The target is a tail assembly chaperone from Micrococcales: MPNIPAGAKTPQDHKPEAFKPKVEKVDIELPDGTDDNGDPQTRTVPGRRVTMPVTVGGTIDVEVPDEALDDFEVLDDIRAVQDDNDASRLPSLLRRLVGDQYRDVLKALKGPNGRVTTEAGSTFVMDLFAALSPNS

The starting binder is a nanobody (VHH): QVQLQESGGGLVQPGGSLRLSCAASGFTLSFNWMSWVRQAPGEGREWVSSINPGSGETYYADSVKGRFTIARDNVKNTLYLLMDSLKSDDTAVYYCARTRFQFDFDSWGQGTQVTVSS

The site centers on two helical stretches of the target, around V81–L90 and S122–A130, flanked by loops at A18–P21 and S133–S136. The binder approaches it with its three variable loops, CDR1, CDR2 and CDR3. Residues are numbered sequentially along each chain, without an antibody numbering scheme. All structures and outcomes here come from computation rather than experiment. Each design is made from the best design so far and compared with it.

The first mutation, S30F in CDR1, is favored by the calculation. Serine only grazes target M126, whereas phenylalanine lies against target S122 and T123, probably covering helix surface that serine cannot reach. The binder also shifts, bringing its N52 against target A130. S30F is carried forward.

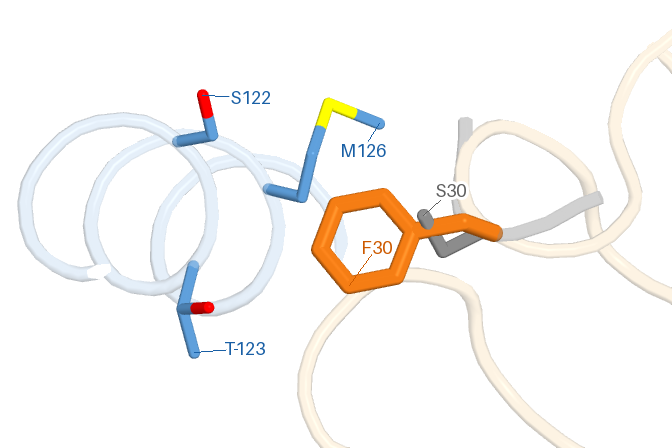
S30F beside target S122, T123 and M126, with the old side chain gray, the new one orange and target residues blue. The close-ups each come from a single predicted structure, whose polar contacts are dashed; only those that persist from model to model count as bonds in the text.

T28Y is expected to hurt badly. The binder's threonine hydrogen-bonds to target N85 through both backbone and side chain. With tyrosine, no reliable binding arrangement emerges, perhaps because the large ring cannot reproduce that close-range pairing.

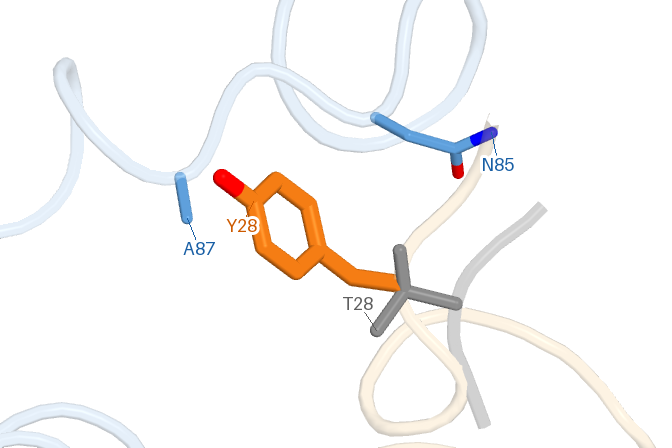
T28Y with target N85 and A87.

The calculation strongly disfavors F31Q/Q102H. Binder F31 sits among target V81, N85, L90 and M126, while binder Q102 only brushes target L69. The variant cannot be placed with confidence. Putting a polar amide into a largely hydrophobic patch is the likelier cause, though the two mutations are not separated.

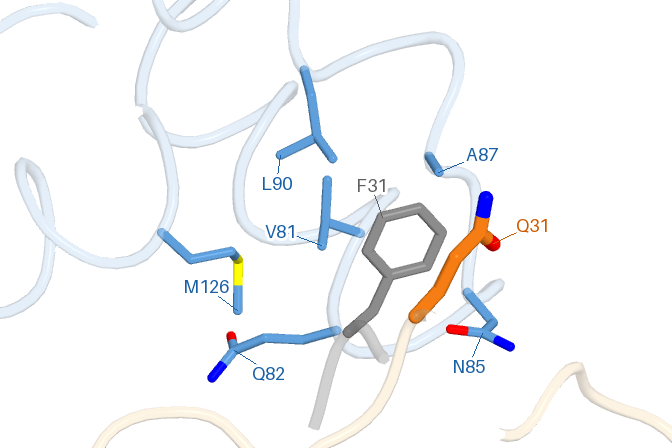
F31Q among target V81, N85, L90 and M126.

P53L/Y59I, in CDR2, is also heavily disfavored. Binder P53 rests on target M126 and A130, and binder Y59 has no consistent partner. The new complex is too uncertain to interpret, but losing proline's compact, rigid ring may disturb the loop.

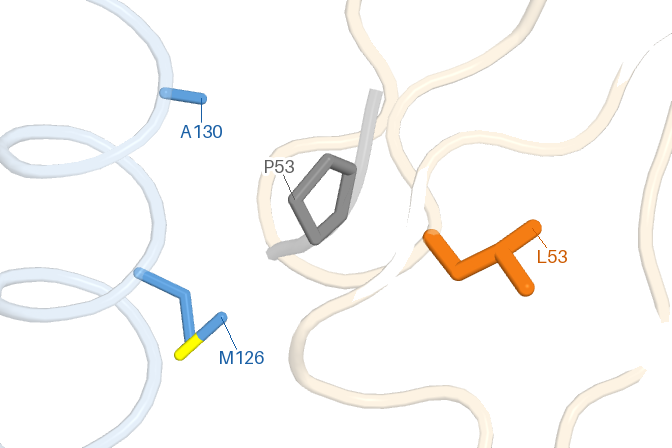
P53L laid onto the earlier design's pose, with target M126 and A130.

E57Y/T99V is expected to help. Where glutamate meets only target K20, tyrosine spreads across target F19, K20 and P21 and hydrogen-bonds to the F19 backbone. The backbone of binder T58 also gains a hydrogen bond to target K20. Binder position 99 hardly reaches target Q82 either way, so the contacts point to the tyrosine without proving it responsible. Both mutations join S30F in the best design so far.

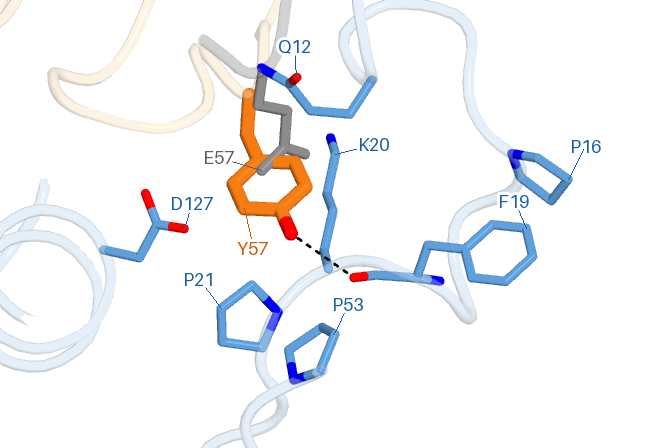
E57Y beside target F19, K20 and P21.

Y59E makes little difference to the prediction. Glutamate forms a salt bridge with target K20, which tyrosine only skims, but binder T58 loses its hydrogen bond to the same lysine. One interaction seems to replace the other, and the mutation is not kept.

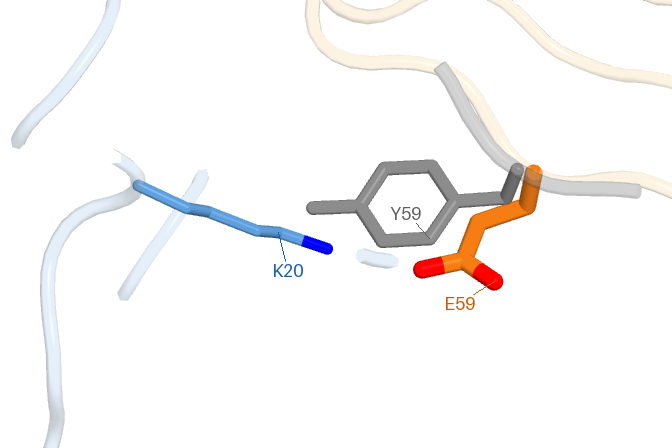
Y59E with target K20.

G54H/G56V is disfavored by a wide margin. Binder G54 lies lightly against target T123, M126 and D127, and binder G56 against target P11. The variant has no dependable placement. Glycine fits tight spaces and allows unusual backbone angles, so either crowding or loop strain could be responsible.

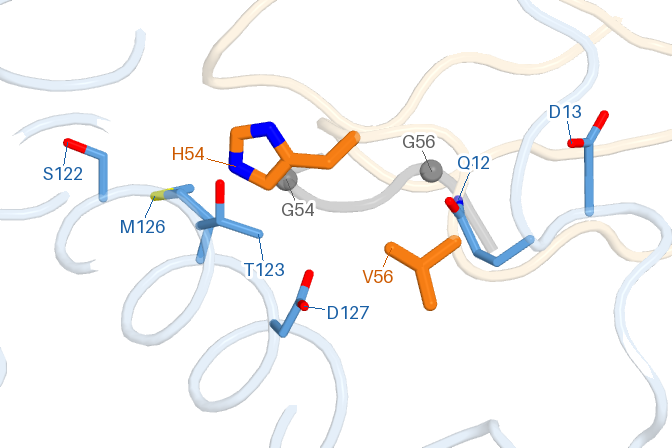
G54H/G56V laid onto the earlier design's pose, with target Q12, D13, T123, M126 and D127.

F30N/P53L is expected to do considerable harm. It removes the binder's aromatic ring from target S122 and T123 and its proline from target M126 and A130, leaving no trustworthy model of the complex. Both designs containing P53L fare poorly, but neither tests it alone.

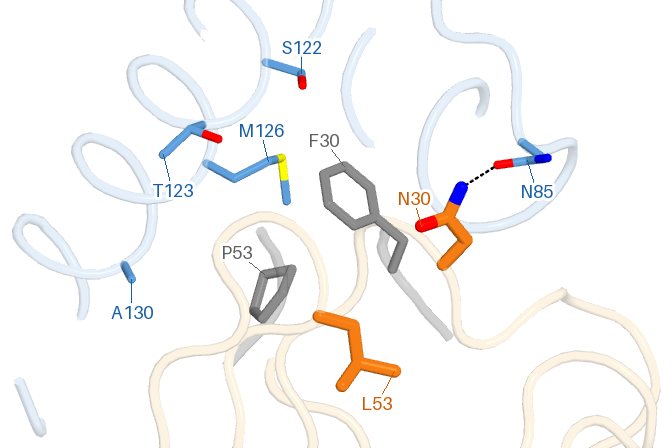
F30N/P53L with target S122, T123, M126 and A130.

F31Y comes out about even and is not adopted. Tyrosine retains the contacts with target V81, N85 and M126, gives up target A87 and L90, and adds a hydrogen bond from its backbone to target Q82. This patch appears to accept either aromatic ring.

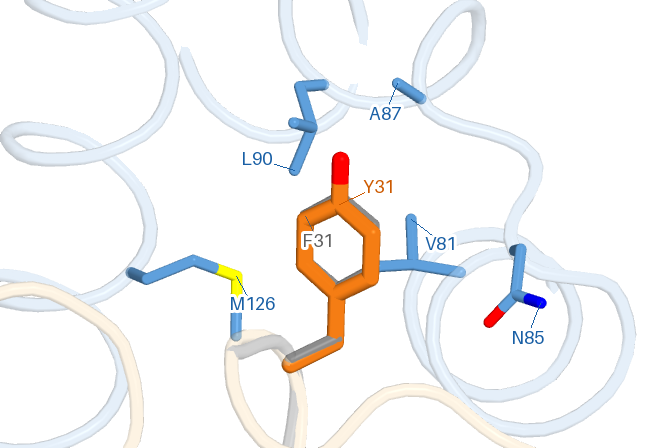
F31Y among target V81, N85, A87, L90 and M126.

The calculation disfavors F30L. Leucine fails to maintain phenylalanine's contacts with target S122 and T123. Elsewhere, binder T28 trades a hydrogen bond to target N85 for packing, while binder W33 and R100 pick up target S133 and N135, respectively. Hydrophobicity alone seems insufficient at position 30, where the ring's reach and flat face probably matter.

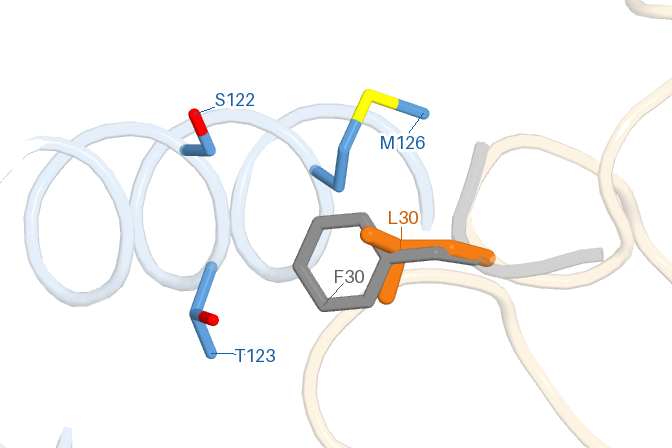
F30L beside target S122, T123 and M126.

Y57F is expected neither to help nor to hurt. The hydrogen bond to the backbone of target F19 disappears, but the ring still covers target F19, K20 and P21. This suggests that the ring contributes more than the hydroxyl. The best design so far keeps tyrosine.

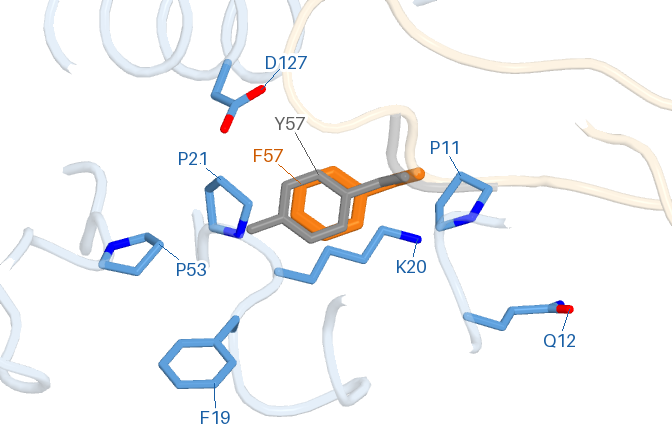
Y57F with target F19, K20 and P21.

With N32Q/R98T, the outcome is again essentially unchanged. Glutamine stays against target Q82, hydrogen-bonding to its backbone where asparagine bonded to its side chain. Threonine loses arginine's salt bridge to target D83 and its hydrogen bond to target Q82. New contacts, from the backbone of binder F31 to target Q82 and from binder D84 to target P2, may compensate. Neither mutation is retained.

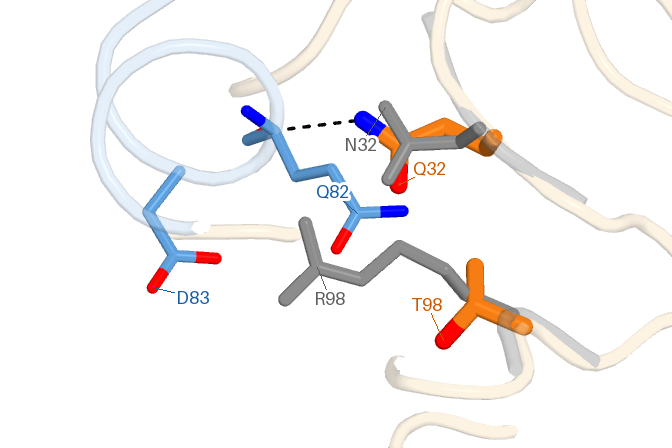
N32Q/R98T with target Q82 and D83.

S55K/T58N is strongly disfavored. Binder S55 hydrogen-bonds to target D127 through both backbone and side chain. Lysine keeps only the backbone bond, lying along target T123 and D127 without forming a salt bridge. Binder position 58 loses its bond to target K20, the binder moves, and contacts with target P5, S122 and A87 disappear. Opposite charges are apparently no substitute for fit, although either mutation could drive the loss.

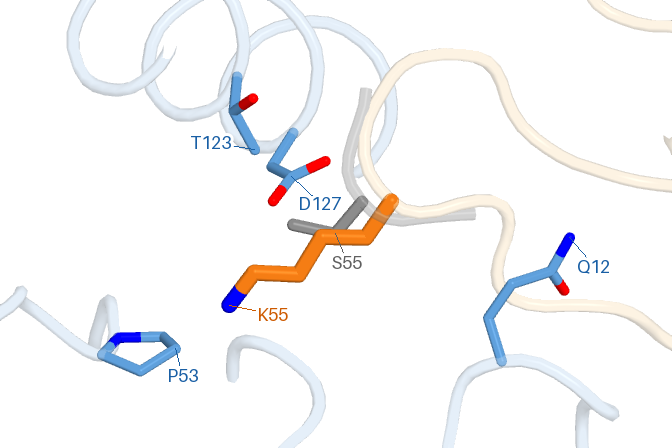
S55K beside target T123 and D127.

P53Y is expected to hurt substantially. Tyrosine keeps proline's partners, target M126 and A130, and adds target F129. However, the binder shifts: its W33 leaves target F129, its N32 loses a hydrogen bond to target Q82 and its R19 leaves target P5, although its F31 gains contact with target Q82. The larger ring seems to make room at the expense of other contacts.

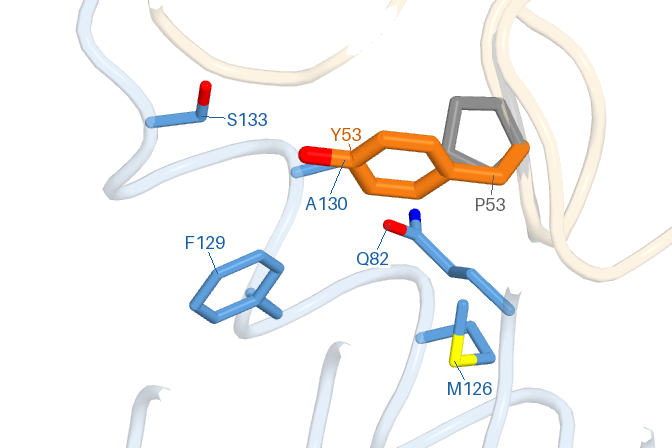
P53Y with the old binder laid onto the new pose, showing target M126, F129 and A130.

F103G, in CDR3, leaves the prediction much as it was and is set aside. Phenylalanine lies across target S133, P134 and N135, while glycine scarcely reaches the last of these. The contacts do not explain why the loss costs so little, though this end of the target chain may be flexible.

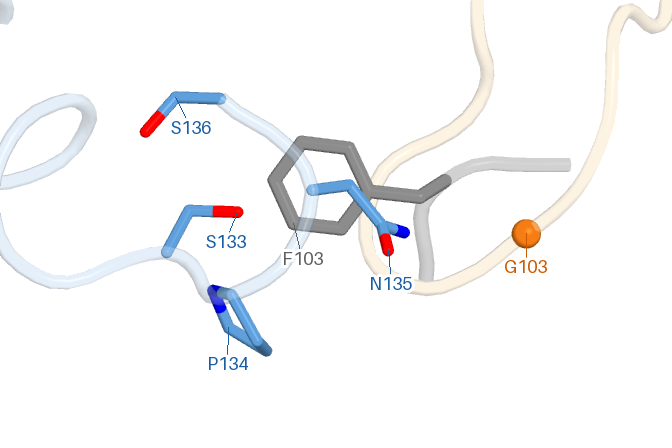
F103G beside target S133, P134, N135 and S136.

The calculation favors W33F. The smaller ring keeps target F129 and A130 and also meets target S133 and N135 as the binder resettles. Binder F31 and N32 form new hydrogen bonds with target Q82, replacing the earlier one from N32, and binder S55 reaches target A18. Binder F31 loses target A87, and binder Y57 loses its hydrogen bond to target F19. Reduced bulk may allow a better overall fit, and W33F is carried forward.

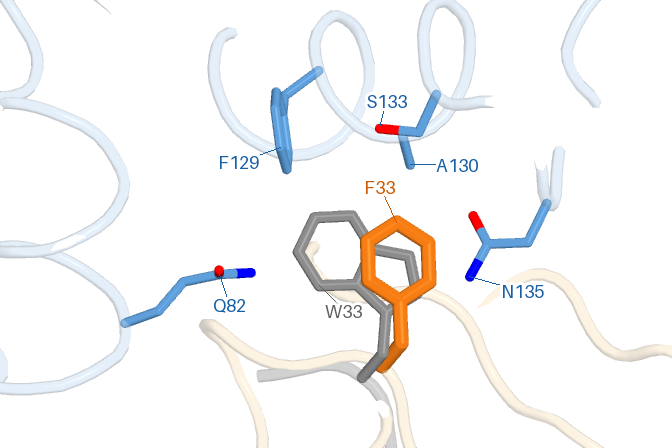
W33F with target F129, A130, S133 and N135.

G56W/Y57S is sharply disfavored. It puts a very large side chain where glycine just reaches target A18, and it strips the ring from target F19, K20 and P21. No convincing complex results, which could reflect crowding, lost packing or both.

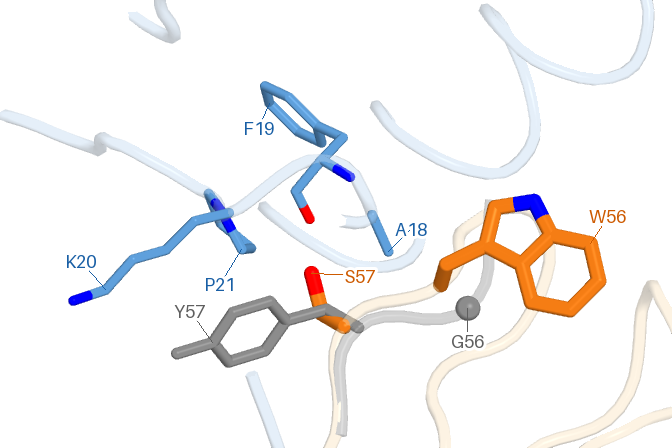
G56W/Y57S laid onto the earlier design's pose, with target A18, F19, K20 and P21.

F30P/R98G is expected to hurt greatly. Proline gives up target S122 and T123 for a glancing contact with target M126, and glycine loses the salt bridge to target D83. As the binder shifts, its N32 loses a hydrogen bond to target Q82 and its F33 leaves target N135. Since F30L hurts alone and N32Q/R98T is tolerated, position 30 is the stronger suspect, but glycine could also loosen CDR3.

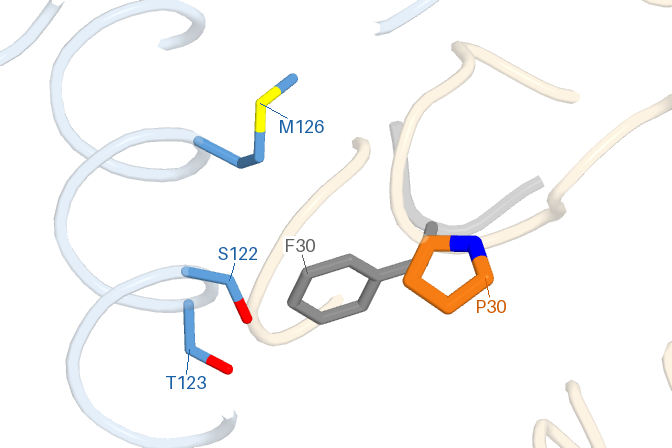
F30P beside target S122, T123 and M126.

The best design overall is S30F/W33F/E57Y/T99V, which the calculation strongly favors over the start: QVQLQESGGGLVQPGGSLRLSCAASGFTLFFNFMSWVRQAPGEGREWVSSINPGSGYTYYADSVKGRFTIARDNVKNTLYLLMDSLKSDDTAVYYCARVRFQFDFDSWGQGTQVTVSS

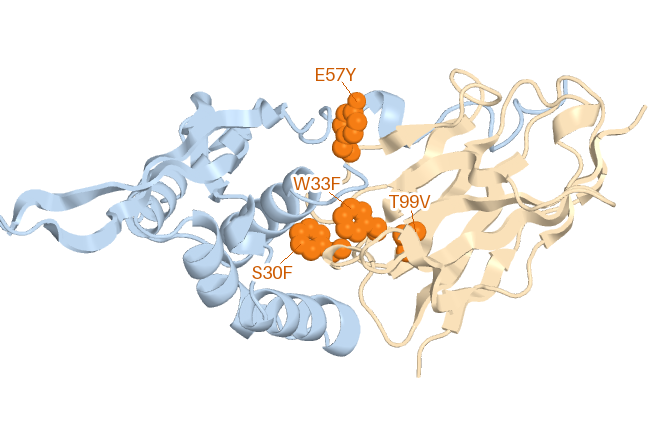
The whole final complex, with the target pale blue, the binder pale orange and side chains that differ from the start as orange spheres.

Against this target, the predictions favor aromatic side chains in CDR1 and CDR2. Binder F30 covers target S122 and T123, where leucine falls short. Phenylalanine or tyrosine serves at binder position 31, against target V81 and M126, and at position 57, along target F19–P21. At binder position 33, beside target F129 and A130, phenylalanine is preferred to tryptophan.

Polar contacts surround these rings: binder T28 pairs with target N85, binder N32 with target Q82, and binder S55 with target D127. Binder R98 and R100 form salt bridges with target D83, although R98 can be replaced by threonine alongside N32Q. Binder positions 59 and 103 also tolerate the single mutations tried.

The predictions argue against bulky replacements for binder T28 and P53 and, less certainly because they were changed only in pairs, for G54, S55 and G56. They favor a CDR2 turn that stays compact, with aromatic rings on either side reaching the target's surface.